User: The target is the MRG domain of Kluyveromyces lactis chromatin modification-related protein EAF3: SHPKIHIKVPISLRSVLVDDWENVTKDRKLVQLPSERPIEHILSQFYADTSNSTSSVVEQAQLSEFLQGIKLYFNLSLGKLLLYRLERIQYAELLKAHSEKQYTEIYGIIHLLRLVTLLPEMMESSNVDDQTAKILVKQCDILLEWIAINIARKNFPVDPYINTSSQYEGVAL

The starting nanobody, numbered sequentially along its chain, is: QVQLQESGGGLVQPGGSLRLSCAASGFTFSLYHMGWVRQAPGEGREWVSAITGNDVLRYYADSVKGRFTIARDNVKNTLYLLMDSLKSDDTAVYYCARPPRPGIFDPDDFDYWGQGTQVTVSS

The predicted pose of the binder on its target:
């Protein structure tokens, strides 16, 4: 039968992701990296904003496990699943320049959004039980809503896209 | 084994409409972004449109934006291309296409495609 896992992606975030695709694949631009607001800082702020005095110990533990999972999946999947061809040289250069850092310390909101919107497809291919899937979908929905609000309020910058040189394009493409 | 079978092509007058279909099998359809590619006689491959596995995002080449609509039915494992306001420049064999893996794709990375369906727009 067909999959039942569905997250609600705010319209503003869909626009960010379509623009991202156009900027990189059509306009030959790259997100400026290292990010001024790395994924580590974004997720820490999300935890602080969401983990308030009304949250139970169980809810706080579930949130922490969810965010640890997001970081792990991001670090493992970035090079394999989350990059366009134009970005591969930039990725290799960042690995060399920042070998002591996790990718979540280098990349920001744009690349995080690429991961979060793919998670439902990944969960559908796994043997995650229905209860766990519902918790993960709820946490994804909360995270995406929080991101949309914070982008709209300009509470963290979305890193700019910068033009690439003809030399870079010739090697990358 | 991955199989993609296109259908719905034909002869149509300029300004007309067609609906292309693609039956997919041999893989978990909903995990993959899918696309349409076309090739006119004597010309190279031209990417036309793409859709994410979960139908959250739809992408179009500038040459077809506003006239074509990509869609999918993950229950029937079927990809669609609804073509309106057809022009002679749209004459081509249209291929349903899939990238090699789930995840982020470039327009040029569609490595699997079917046998294609001919669309001919002539007055």
């Amino acid at each position: 039968s067909h999959p039942k896992i569905h997250i609600k992606v705010p319209i503003s975030l869909r626009s960010v992701l379509v623009d991202d695709w156009e900027n990189v694949t059509k306009d030959r631009k790259l997100v400026q990296l290292p990010s001024e607001r790395p994924i580590e800082h974004i997720l820490s702020q999300f935890y602080a904003d969401t983990s308030n005095s009304t949250s139970s110990v169980v809810e706080q533990a579930q949130l922490s496990e969810f965010l640890q999972g997001i970081k792990l999946y991001f670090n493992l999947s970035l090079g394999k699943l989350l990059l366009y061809r134009l970005e591969r040289i930039q990725y290799a250069e960042l690995l060399k320049a920042h070998s002591e850092k996790q990718y979540t310390e280098i990349y920001g909101i744009i690349h995080l959004l690429r991961l979060v919107t793919l998670l439902p497809e990944m969960m559908e291919s796994s043997n995650v039980d229905d209860q766990t899937a519902k918790i993960l979908v709820k946490q994804c929905d909360i995270l995406l809503e929080w991101i949309a609000i914070n982008i709209a309020r300009k509470n963290f910058p979305v890193d700019p896209y910068i033009n690439t040189s003809s030399q870079y394009e010739g090697v990358a493409l | 084994q991955v199989q993609l079978q296109e259908s719905g092509g034909g002869l149509v007058q300029p300004g007309g409409s067609l609906r292309l279909s693609c039956a997919a099998s041999g893989f978990t359809f909903s995990l993959y972004h899918m696309g349409w590619v076309r090739q006119a006689p004597g010309e190279g491959r031209e990417w036309v449109s793409a859709i994410t596995g979960n139908d959250v995002l739809r992408y179009y080449a500038d040459s077809v934006k506003g006239r074509f609509t990509i869609a999918r039915d993950n229950v029937k494992n079927t990809l669609y291309l609804l073509m309106d306001s057809l022009k002679s420049d749209d004459t081509a064999v249209y291929y349903c296409a899939r990238p090699p893996r789930p995840g982020i794709f470039d327009p040029d990375d569609f490595d699997y495609w079917g046998q294609g369906t001919q669309v001919t727009v002539s007055s």

How does it sit?

Reply: The structures are computed, and every outcome reflects a model's assessment of the interface rather than a measurement. In CDR2, Val56, Leu57 and Tyr59 cover target Val9, Arg14, Leu17, Val18 and Trp21. In CDR3, Ile104 and Asp106 lie along target residues 81 to 85, while CDR1's Leu31 meets target Glu121 and Ser125. Framework Asp62 and Lys65 form salt bridges with target Lys26 and Glu22.

User: What does G103F+P107R do in the first round?

Reply: It ranks higher and becomes the best design so far. In CDR3, Gly103 only grazes the target, whereas Phe103 rests against target Leu81, Glu121 and Met122. Arg107 keeps proline's contacts with target Trp21 and Thr25 and adds Lys26. Filling a partly hydrophobic space may help, but neither mutation can be credited alone.

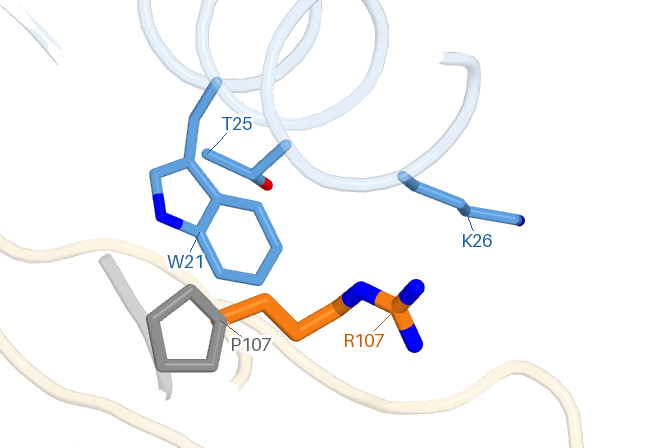
P107R beside target Trp21, Thr25 and Lys26, with the old side chain gray, the new one orange and target residues blue. Each close-up shows one of several predicted models, with close polar atoms joined by dashes; the description keeps to bonds found in a majority of the models.

User: What about R101N+F103L?

Reply: The modelled interface deteriorates, so the pair is dropped. Binder Asn101 loses arginine's hydrogen bond to the backbone of target Lys80, and the smaller Leu103 no longer reaches target Met122. Either loss could matter.

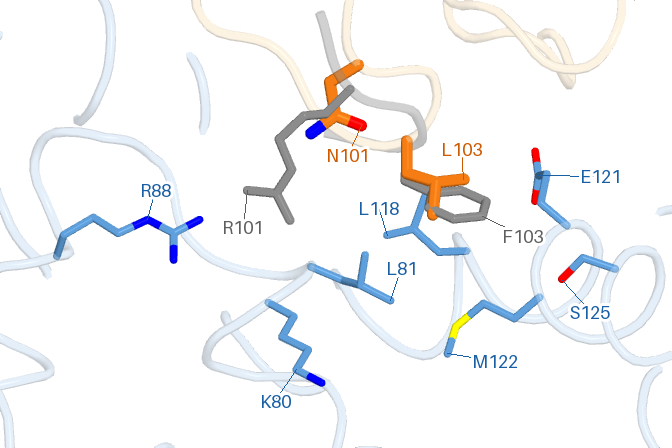
R101N+F103L near target Lys80, Leu81, Glu121 and Met122.

User: And I104L?

Reply: The ranking is essentially unchanged, and isoleucine stays. Both isomers lie against target Leu82, Leu83 and Tyr84. Leucine also reaches target Leu118, without a clear benefit in this design.

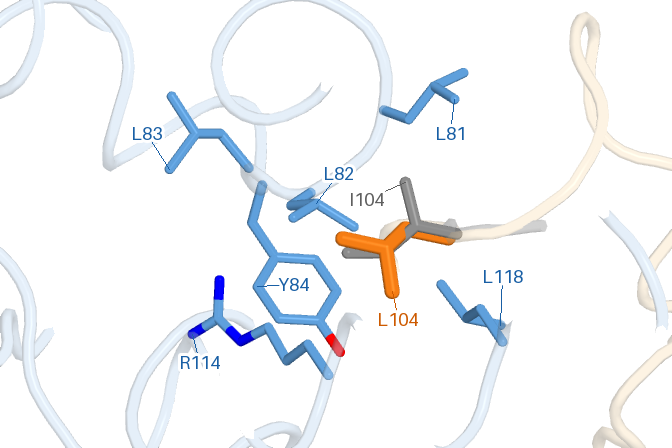
I104L among target Leu82, Leu83, Tyr84 and Leu118.

User: How does L57W fare?

Reply: It is predicted to weaken binding greatly and is discarded. Binder Leu57 sits against Arg14 and Leu17 on a target helix. Tryptophan may be too bulky there, but its design cannot be placed reliably, so the cause is uncertain.

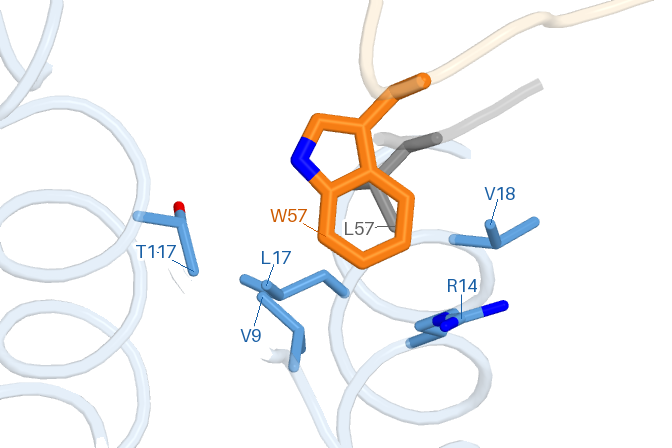
L57W beside target Arg14, Leu17 and Val18.

User: What happens with H33A?

Reply: The design ranks far higher and becomes the best design so far. His33 in CDR1 only brushes target Leu118, and alanine makes no stable contact. Elsewhere, binder Ser30 and the Gly53 backbone gain hydrogen bonds to target Glu124 and Glu121, respectively. Removing the ring may let neighbouring loops settle, though the direct contacts don't explain so large a gain.

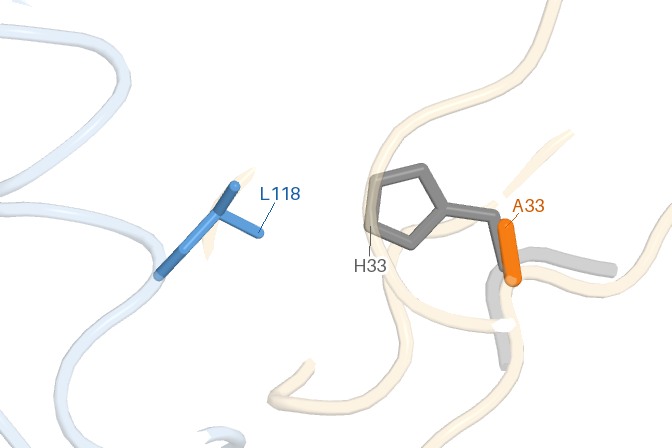
H33A near target Leu118.

User: What comes of V56D+F105W?

Reply: This pair is expected to reduce affinity sharply and is not kept. Binder Val56 rests on target Val9 and Thr117, whereas aspartate hardly engages its neighbours. In CDR3, Trp105 still touches target Trp21 but lacks the hydrogen bond that the Phe105 backbone makes to it. A charge in a partly nonpolar spot could be costly, as could the larger ring; this round cannot separate them.

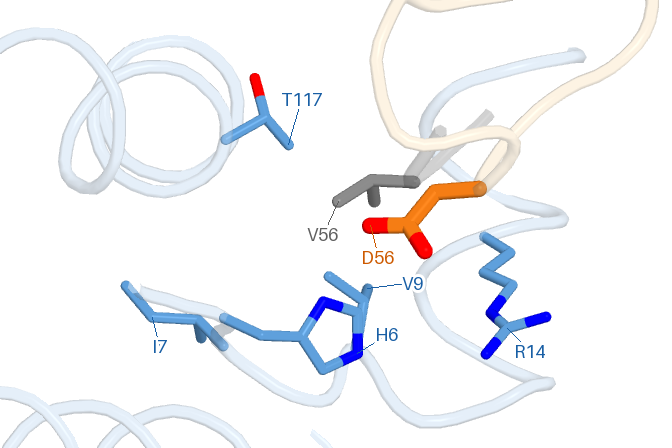
V56D near target Val9, Arg14 and Thr117.

User: And G53N?

Reply: Predicted binding holds steady, and glycine remains. The backbone hydrogen bond from this CDR2 position to target Glu121 disappears, and asparagine only skims target Leu118 and Glu121. Binder Asn54 gains a hydrogen bond to that glutamate, perhaps compensating.

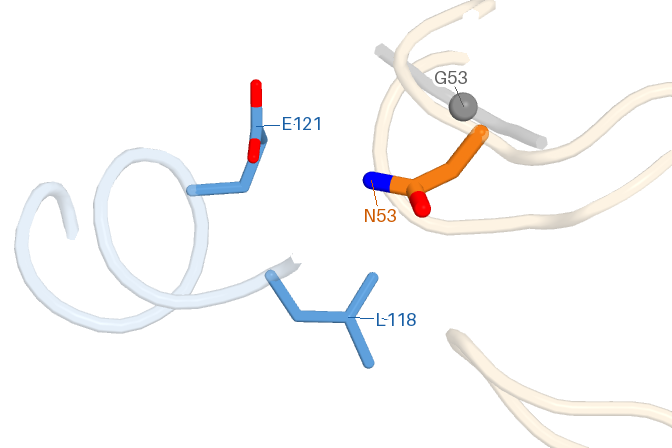
G53N beside target Leu118 and Glu121.

User: What does Y59I do?

Reply: It ranks about level and is not adopted. Binder Tyr59 spans target Val18 and Trp21, while isoleucine retains only Trp21. That suggests a smaller hydrophobic side chain can suffice here.

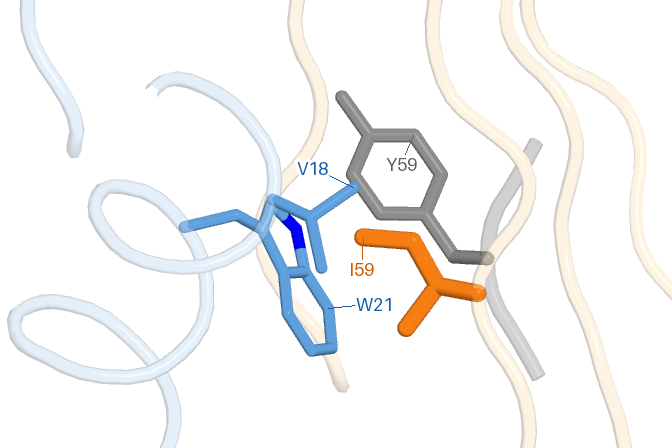
Y59I beside target Val18 and Trp21.

User: How about D106E?

Reply: Expected affinity scarcely moves, so aspartate stays. Both binder residues touch target Tyr84 and hydrogen-bond to the Arg85 backbone. The longer glutamate also reaches target Thr25 and forms a salt bridge with Arg85, but the cost of desolvating and ordering it may cancel the gain.

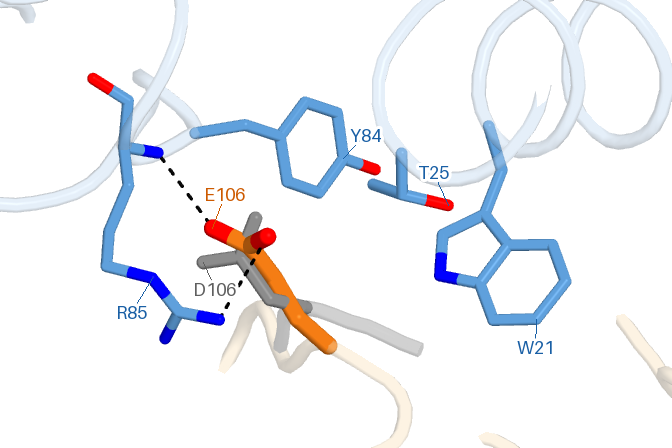
D106E near target Thr25, Tyr84 and Arg85.

User: What does I104L do now that Ala33 is present?

Reply: The modelled interface improves slightly, making this the best design so far. Leucine keeps isoleucine's contacts with target Leu82, Leu83, Tyr84 and Leu118 and gives up Leu81, so the contacts offer no obvious explanation. Since the same mutation is neutral earlier, any advantage of its shape seems small and dependent on context.

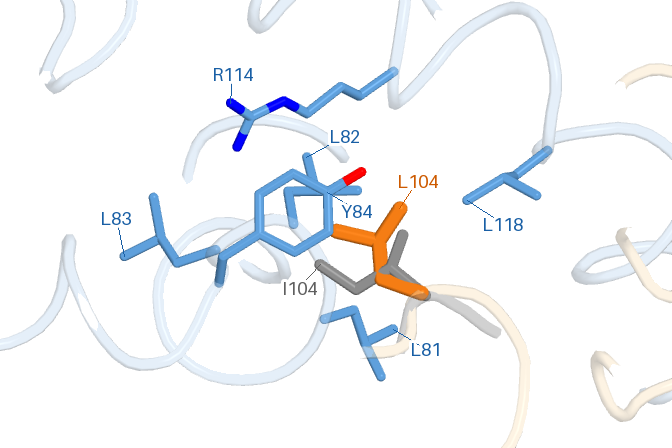
I104L among target Leu81, Leu82, Leu83, Tyr84 and Leu118.

User: What about F105M?

Reply: It ranks much the same, and phenylalanine is retained. Methionine preserves both the packing against target Trp21 and the backbone hydrogen bond to it, suggesting that an aromatic ring is not essential.

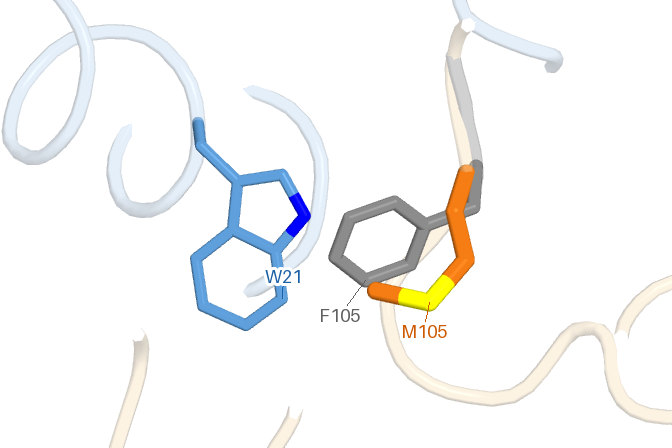
F105M beside target Trp21.

User: And F105L?

Reply: This mutation is predicted to weaken binding and is set aside. The backbone hydrogen bond to target Trp21 survives, but the packing is lost. Branched leucine may fail to reach a surface accessible to phenylalanine or flexible methionine.

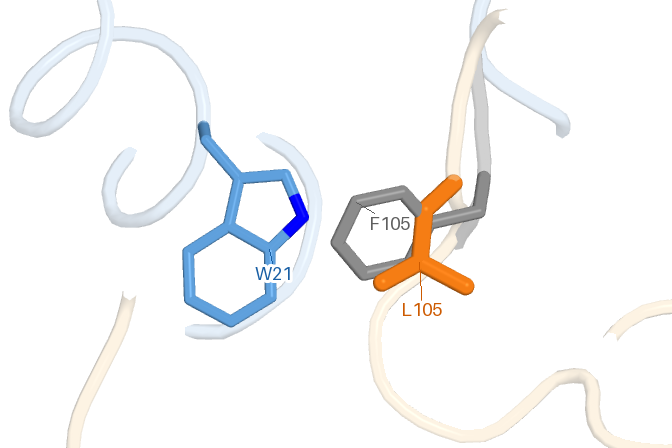
F105L beside target Trp21.

User: How does F105Y compare?

Reply: The modelled interface is about as good, so Phe105 stays. Tyrosine maintains both interactions with target Trp21, and its hydroxyl brings no evident advantage.

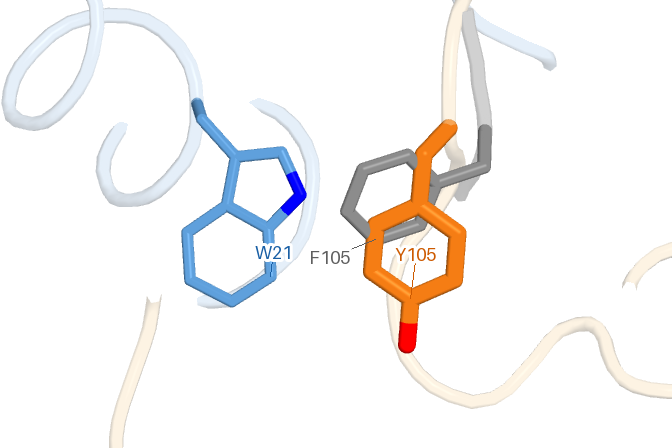
F105Y beside target Trp21.

User: What happens with L57Y?

Reply: It ranks lower, and leucine is kept. Tyrosine touches the same target residues, Arg14 and Leu17, while binder Asp109 loses its salt bridge with target Arg85. Together with the tryptophan result, this suggests that large rings fit position 57 poorly and may shift the binder.

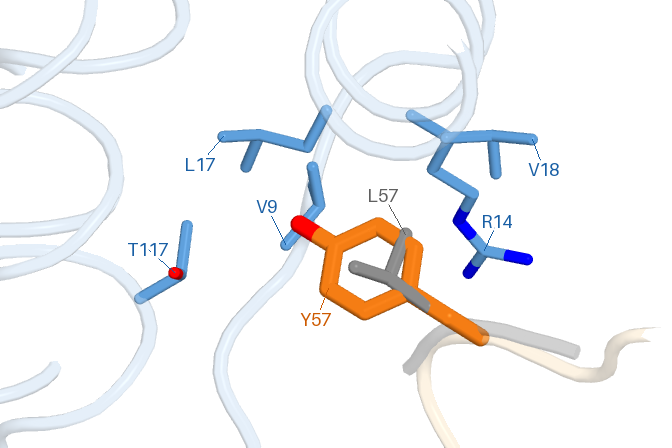
L57Y beside target Arg14, Leu17 and Val18.

User: And F103L+F105Q?

Reply: Predicted binding is little changed, and the pair is not carried forward. Binder Phe103 contacts target Leu81, Leu118, Glu121 and Met122, of which leucine keeps only Leu118. Binder Gln105 leaves target Trp21 for Tyr84 and Arg85, forming a backbone-to-backbone hydrogen bond with the latter, while binder Leu104 loses its hold on target residues 82 to 84. CDR3 appears to rearrange, and the new contacts may offset the losses.

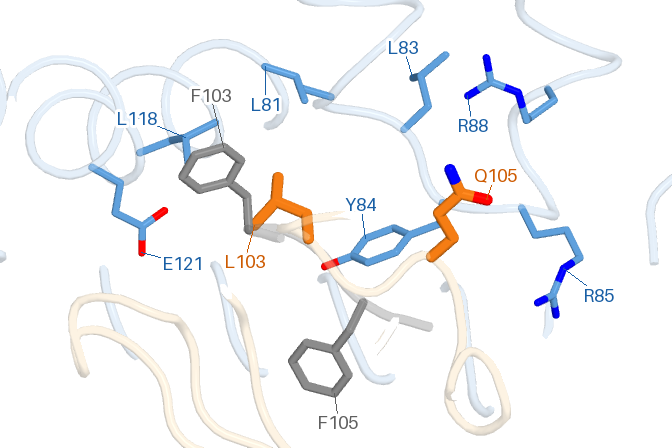
F103L+F105Q near target Leu81, Tyr84, Arg85 and Leu118.

User: Which design is best overall?

Reply: The one carrying H33A+G103F+I104L+P107R ranks far higher than the start and has a confidently predicted interface. Its sequence is: QVQLQESGGGLVQPGGSLRLSCAASGFTFSLYAMGWVRQAPGEGREWVSAITGNDVLRYYADSVKGRFTIARDNVKNTLYLLMDSLKSDDTAVYYCARPPRPFLFDRDDFDYWGQGTQVTVSS

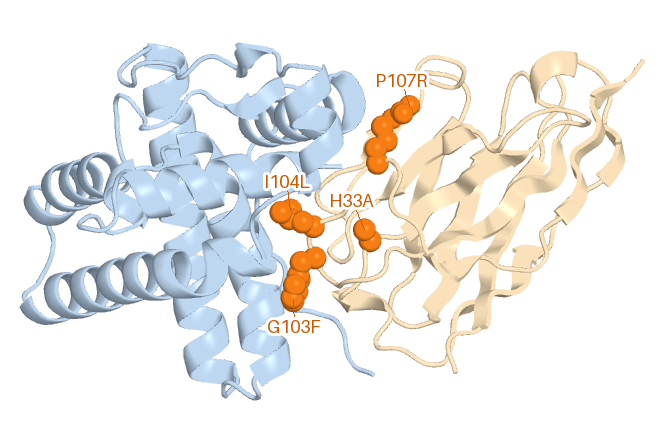
The whole final complex, with the target pale blue, the binder pale orange and side chains that differ from the start as orange spheres.

User: What does this target want from a binder?

Reply: The predictions favor hydrophobic CDR3 side chains against target residues 81 to 84 and Leu118, supplied here by Phe103 and Leu104. Binder position 105 meets target Trp21 comparably well with phenylalanine, tyrosine or methionine. Binder Arg107 lies along the same helix, though its contribution is never isolated. Acidic binder residues 106 and 109 engage target Arg85, and framework charges pair with target Glu22 and Lys26.

Outside CDR3, the predictions favor small alanine over histidine at binder position 33, compact nonpolar residues at 56 and 57, and tyrosine or isoleucine at 59. They disfavor large aromatics at 57, leucine at 105, and the combinations V56D+F105W and R101N+F103L.